Variants of a minibinder against a DUF1398 domain-containing protein

Target sequence: MQSDTDWQAVLHECTDGSDQERLSFPQVVGKLMAAGVERYRADLLRHEKTYYMPDGRSHVVSNAMIAATPAMEFSAAGVDSAVRDIQAGRIAYREFCRRVMAAGCVDYIVSLSGRRAVYFGRSGESHVEMFPGAR

Starting binder sequence: SEEAREAAIERIIEEQVDVVTKIRGVEEEREEAKEIAREEAKKYTIGQEYWFQLELAIFLNEVFN

Computed backbone of the complex, before any changes:
């Protein structure tokens, strides 16, 4: 039995569920961790997510287009505001993407092993968002 | 209300347990995993549903790692 097929199905469900706003970020994290994913990159300009396994395997899933152009300047405060809003349930994923792009974000990574997300601007600027700690 | 909060806690636990046990192929351990999740839930302050969901998802996946 090809295990690559099983974990890739989870990746497609996570991508589709986020695009359709059926899955929250905690739900996605739970599914990805259970499938053994260590990290992923969301490219907001290419409209794709790249998932990585610890053994070096990777898989790309195309996701829904966000009709927006990233701002030229990176605003960490703008990214932080969007993160606060989605965590509070004030906005959902597609609006979150528009908001971080308006703040100059061009892609982000989520490291499950590092328990963080990192948002990147056009010139290599970054904003780190740590997962909420237990203590 | 307290009953609504407890129901929400149970929904979160059931959902996350179902996810990890199904993906890891250990569905027969689902009820035991729920008990483990209920014990772990006692360690957290419940006032942010997002925080609770994320931390529980991480915890359960480590239990079955």
């Amino acid at each position: 039995m090809q295990s690559d097929t099983d974990w890739q199905a989870v990746l497609h469900e996570c991508t589709d569920g986020s695009d359709q706003e059926r899955l929250s970020f905690p739900q996605v994290v739970g599914k990805l961790m259970a499938a053994g994913v260590e990290r992923y990159r969301a490219d907001l300009l290419r409209h794709e997510k790249t998932y990585y396994m610890p053994d070096g395997r990777s898989h790309v899933v195309s996701n829904a287009m966000i009709a927006a152009t990233p701002a030229m300047e990176f605003s960490a405060a703008g990214v932080d505001s969007a993160v606060r809003d989605i965590q509070a349930g004030r906005i959902a994923y597609r609006e979150f993407c528009r908001r971080v792009m308006a703040a100059g974000c061009v892609d982000y990574i989520v490291s499950l092993s590092g328990r963080r997300a990192v948002y990147f601007g056009r010139s290599g600027e970054s904003h780190v968002e740590m997962f909420p700690g237990a203590r | 209300s307290e009953e609504a909060r407890e129901a929400a806690i149970e929904r979160i636990i059931e959902e996350q347990v179902d996810v990890v046990t199904k993906i890891r192929g250990v569905e027969e351990e689902r009820e035991e995993a729920k008990e483990i999740a209920r014990e772990e839930a006692k360690k957290y302050t419940i006032g942010q549903e997002y925080w609770f969901q994320l931390e529980l998802a991480i915890f359960l996946n480590e239990v079955f790692n």

The site on the DUF1398 domain-containing protein centers on a helical stretch from F25 to A35, flanked by R115 and the C-terminal segment beginning at F131. The 65-residue binder meets it with helices 1 and 3. All structures and effects on binding described here are computed estimates, not measurements. Each design is made from, and compared with, the best one so far, called the template.

1. Y44I changes a binder loop residue with no steady target contact, and L54W replaces a helix 3 leucine resting on target F25, P26, V29, F131 and P132. With both applied, binding is predicted to be maintained, and the template stays. The binder shifts, and W54 trades target F25 and P26 for M33, L112 and R115, perhaps an even exchange.

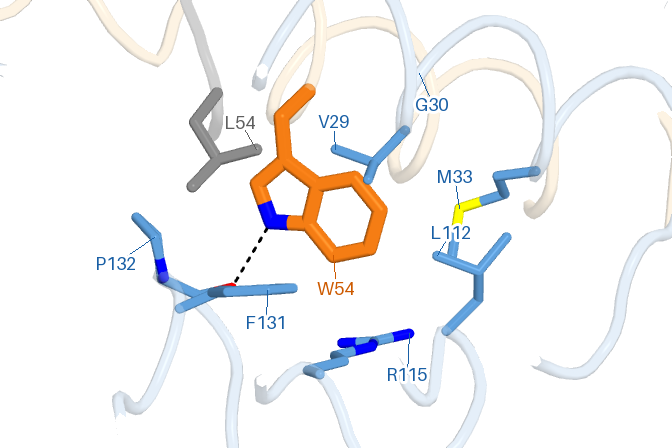
L54W, with the old side chain gray, the new one orange and target residues, including V29, M33, R115 and F131, blue. Here and below, any dashes link polar atoms that lie close in one sampled model; the discussion ignores those that don't recur across predictions.

2. N61L replaces a helix 3 asparagine that hydrogen-bonds to the backbone of target G30 and A34. The result is a looser predicted binder than the template. No reliable pose emerges, so the cause is uncertain, but leucine lacks an amide to pair with that backbone.

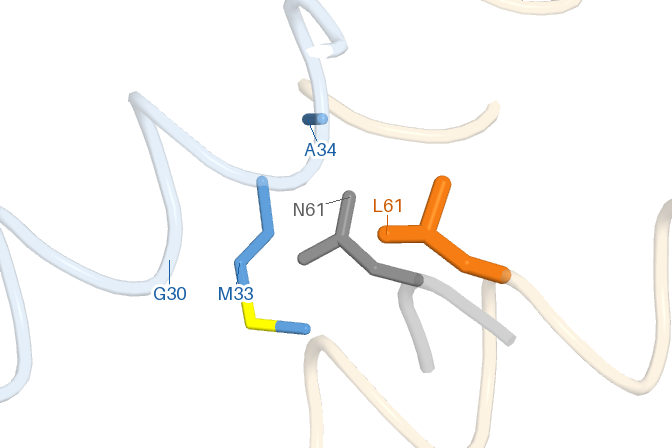
N61L beside target G30, M33 and A34.

3. E15D shortens a helix 1 glutamate hydrogen-bonded to target Q27. Modelling suggests that recognition is essentially unaffected. D15 only grazes Q27, so the bond probably contributes little.

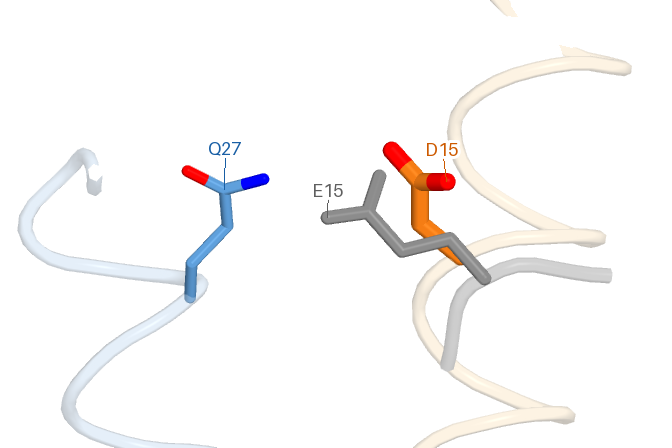
E15D beside target Q27.

4. R24W replaces a helix 1 arginine that lies against target A34 and hydrogen-bonds to the backbone of M33 and A34. With this mutation, predicted binding is reduced. The binder cannot be placed with confidence; a rigid indole may fit poorly where the flexible arginine reaches the target helix.

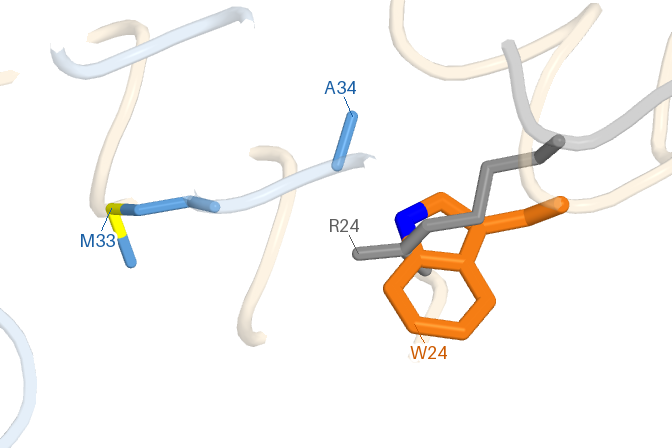
R24W beside target M33 and A34.

5. R24Y puts tyrosine in place of the same backbone-bonding arginine. This design is expected to bind more loosely than the template. Its pose is also uncertain, and a smaller ring bearing a hydroxyl appears to be no substitute either.

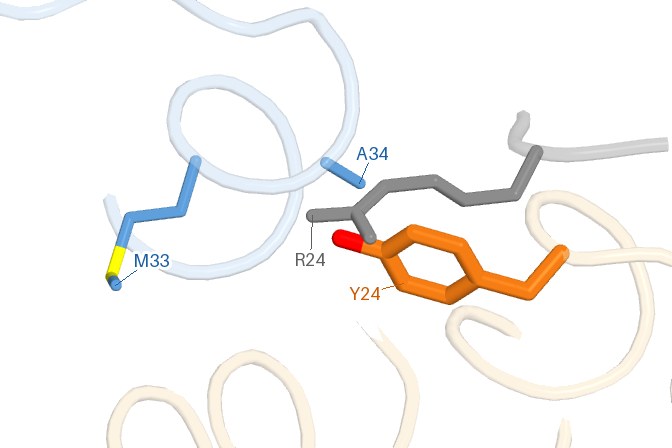
R24Y beside target M33 and A34.

6. I23E puts a charge where a helix 1 isoleucine touches target V10, K31, A34 and A35. The model indicates about the same recognition. E23 gives up target V10 and A35 but forms a salt bridge with K31, which may offset the lost nonpolar contact.

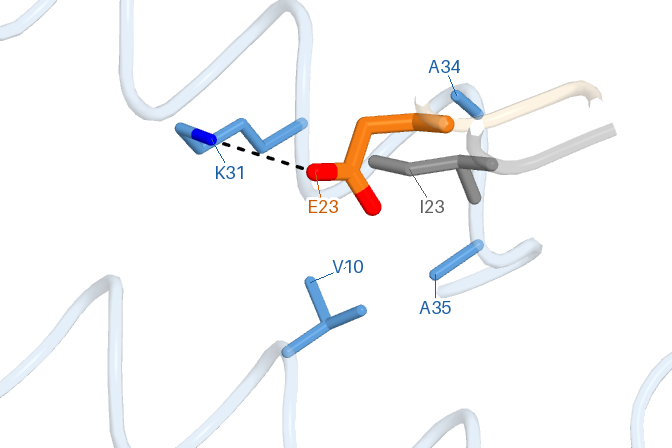
I23E among target V10, K31, A34 and A35.

7. Q53A trims a helix 3 glutamine lying against target P26. With it applied, predicted binding is enhanced, and this design becomes the template. A53 still touches P26, and binder E55 gains a hydrogen bond to the backbone of target G133. A methyl group plausibly suits the proline ring better than a long polar side chain does.

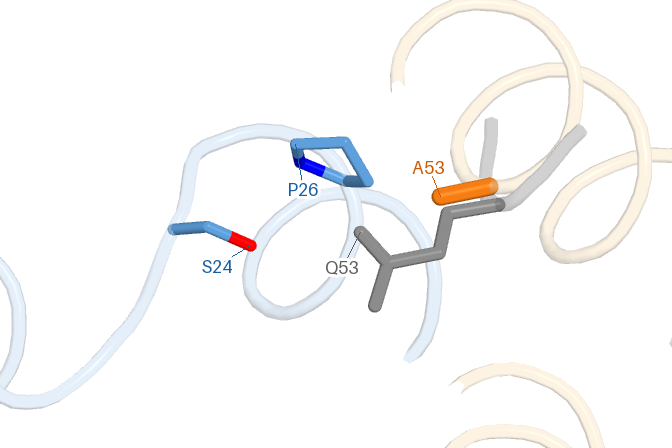
Q53A beside target S24 and P26.

8. R24E reverses the charge of the arginine, which in this template touches target A34 and bonds to its backbone. The resulting binder is modelled as looser than the template. E24 hardly reaches A34, and its inability to donate a hydrogen bond to a backbone carbonyl may contribute.

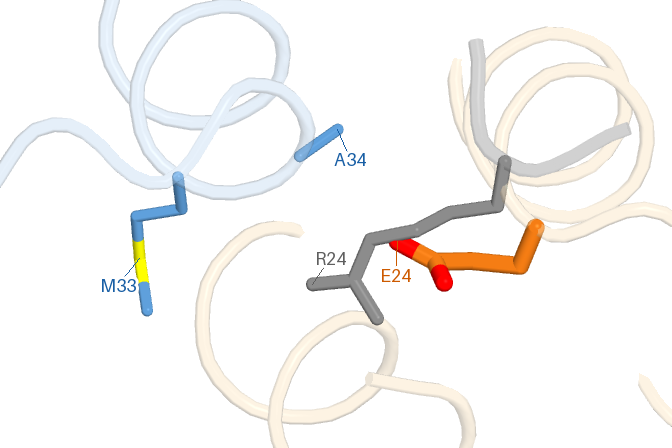
R24E beside target M33 and A34.

9. V19I adds one carbon to a helix 1 valine that contacts target K31. Modelling suggests greatly enhanced recognition, and the mutation is carried forward. I19 spans target Q27, G30 and K31, while binder Q16 gains a hydrogen bond to the backbone of target P26. The extra carbon probably fills the hollow that glycine leaves on the target helix.

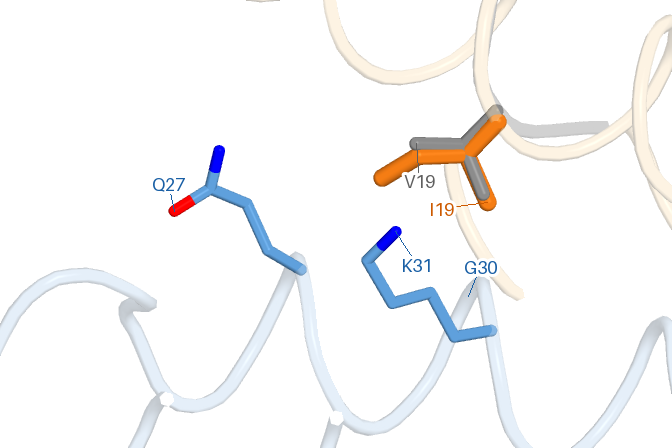
V19I against target Q27, G30 and K31.

10. I19L and I58L replace two isoleucines, the first over target Q27, G30 and K31, the second in helix 3 against target M33, R115 and F131. With both applied, predicted binding is sharply reduced. The leucines keep the same neighbors, but binder R24 loses its hydrogen bonds to the target backbone. Moving the side-chain branch may spoil the fit at either position or both.

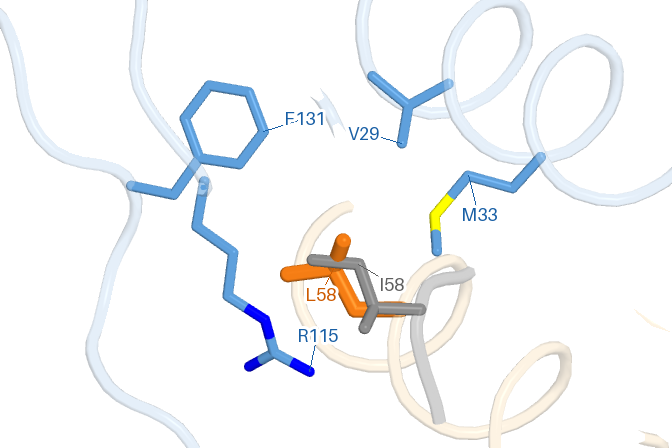
I58L among target V29, M33, R115 and F131.

11. I23L alters an isoleucine that now touches target T5, V10, K31 and A34, with a backbone hydrogen bond to T5. The design is predicted to bind about as tightly as the template. L23 retains only target K31 and A34, suggesting that the other contacts are dispensable.

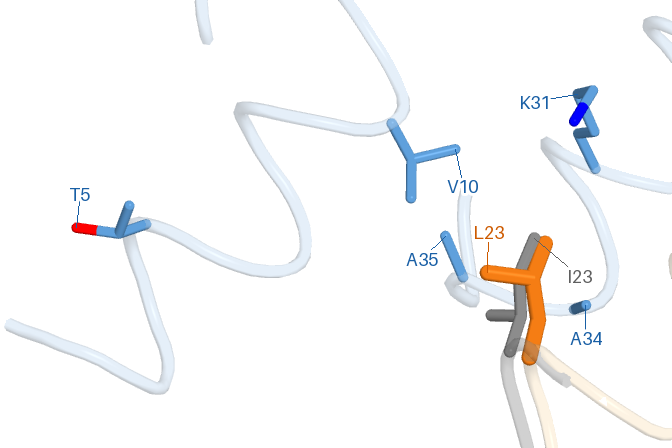
I23L near target T5, V10, K31 and A34.

12. I58L alone changes the isoleucine facing target M33, R115 and F131. The model suggests that this hinders recognition. L58 loses target F131, possibly because its shape fits the patch less well. The larger drop in design 10 implies that I19L adds a cost, at least in that pairing.

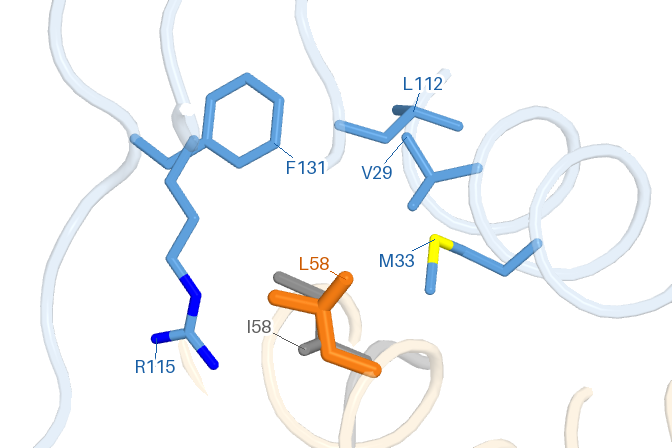
I58L near target M33, L112, R115 and F131.

13. I58Q offers an amide to the same patch of target M33, R115 and F131. With it in place, binding is expected to be maintained. Q58 also loses target F131 but hydrogen-bonds to R115, which may supply compensation that leucine cannot. Elsewhere, binder W51 gains a hydrogen bond to the target backbone, while binder N61 loses its own.

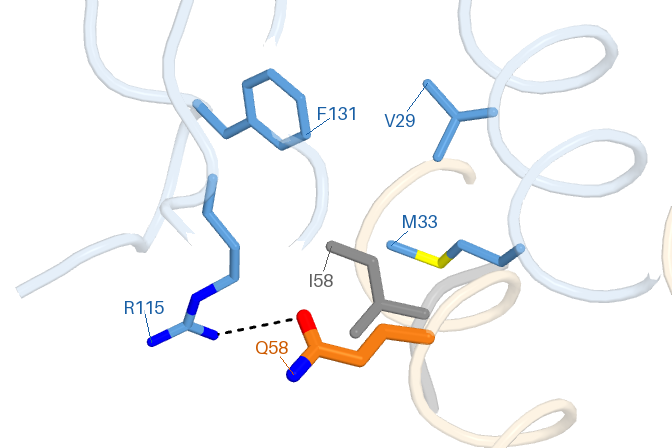
I58Q among target V29, M33, R115 and F131.

14. K43D reverses a charge in helix 2, at a position without steady target contact. The computed binding is about as tight as the template's. D43 likewise stays off the target, which probably explains the result.

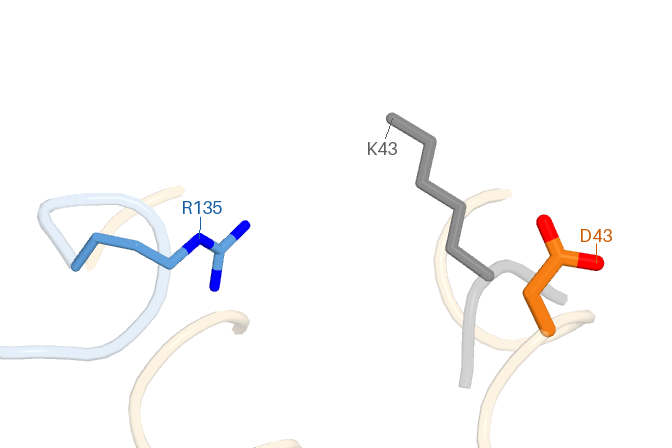
K43D with target R135.

15. I23Y places an aromatic ring where isoleucine meets target T5, V10, K31 and A34. Modelling points to poorer recognition. Y23 hydrogen-bonds to target E13 but leaves T5 and K31. Since the tolerated glutamate and leucine both keep K31, losing that contact or accommodating the ring may be the cost.

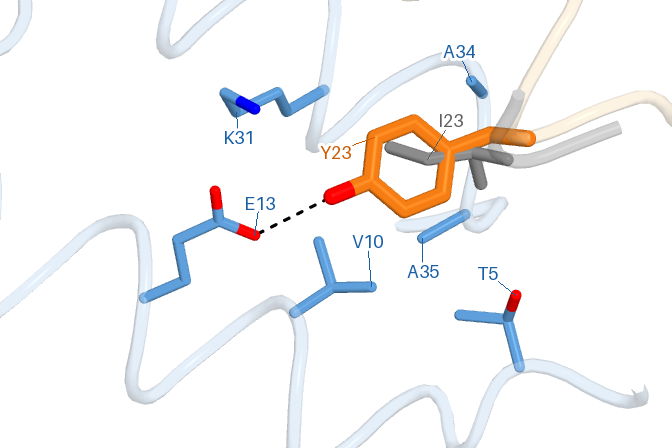
I23Y near target V10, E13, K31 and A34.

16. E49D shortens a helix 3 glutamate that has no lasting contact with the target. With it applied, predicted binding holds level. D49 finds no target partner either, consistent with a position outside the interface.

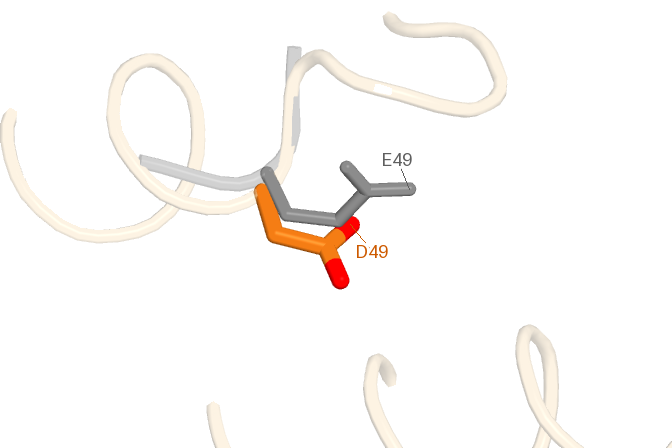
E49D, with no target residue close enough to be drawn.

17. A33L enlarges a binder helix 2 alanine without steady target contact, and W51D replaces a helix 3 tryptophan resting on target P132. The result is a tighter predicted binder, which becomes the template. Binder L33 stays off the target, whereas D51 keeps target P132 and forms a salt bridge with R135. Binder R24 loses its hydrogen bonds to the target backbone. The new charge pair is a plausible cause of the gain, but neither mutation is tested alone.

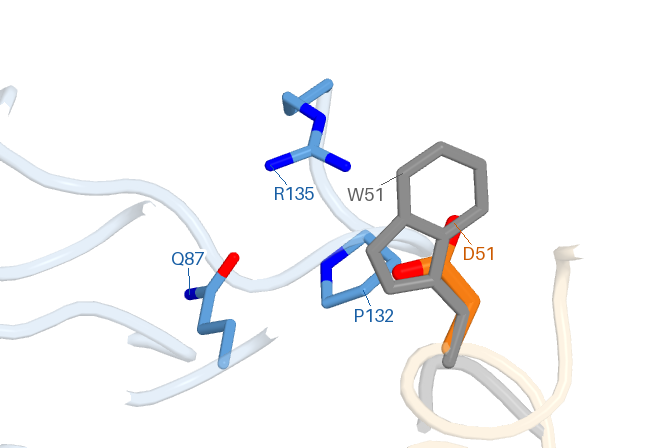
W51D near target Q87, P132 and R135.

18. R5F changes a binder helix 1 arginine with no steady target contact, and D51S removes the carboxylate paired with target R135. The model suggests little effect on recognition. Binder F5 stays clear of the target, and S51 only brushes target P132. Binder E55 leaves target P132 and G133 for a salt bridge with R115, which may make up for the lost pair.

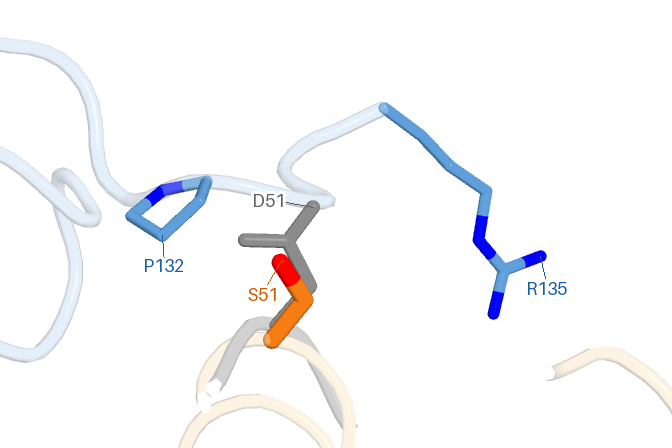
D51S beside target P132 and R135.

The best design overall is design 17, carrying V19I, A33L, W51D and Q53A. It is predicted to bind far better than the starting binder, and its interface is modelled with confidence.

Final binder sequence: SEEAREAAIERIIEEQVDIVTKIRGVEEEREELKEIAREEAKKYTIGQEYDFALELAIFLNEVFN

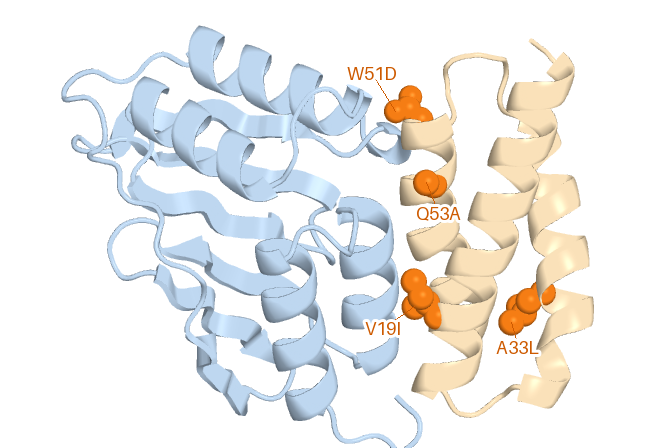
The final complex, with the target pale blue, the binder pale orange and side chains that differ from the start as orange spheres.

The predictions favor closely fitting nonpolar side chains along the target helix. The clearest preferences are isoleucine at binder position 19, over target G30, and alanine at binder position 53, against target P26. Binder L54 and I58 cover the hydrophobic surface around target V29, M33 and F131, with glutamine tolerated at 58. Binder position 23 accepts isoleucine, leucine or glutamate, all of which reach target K31.

Near target A34, the predictions favor keeping binder R24 and N61, although their hydrogen bonds come and go and cannot fully explain the preference. Acidic residues at binder positions 51 and 62 complement target R135 and R115, respectively, though the first pair appears replaceable and the second is untested. The binder substitutions to avoid are tryptophan, tyrosine or glutamate at 24, tyrosine at 23, and leucine at 58, 61 and probably 19.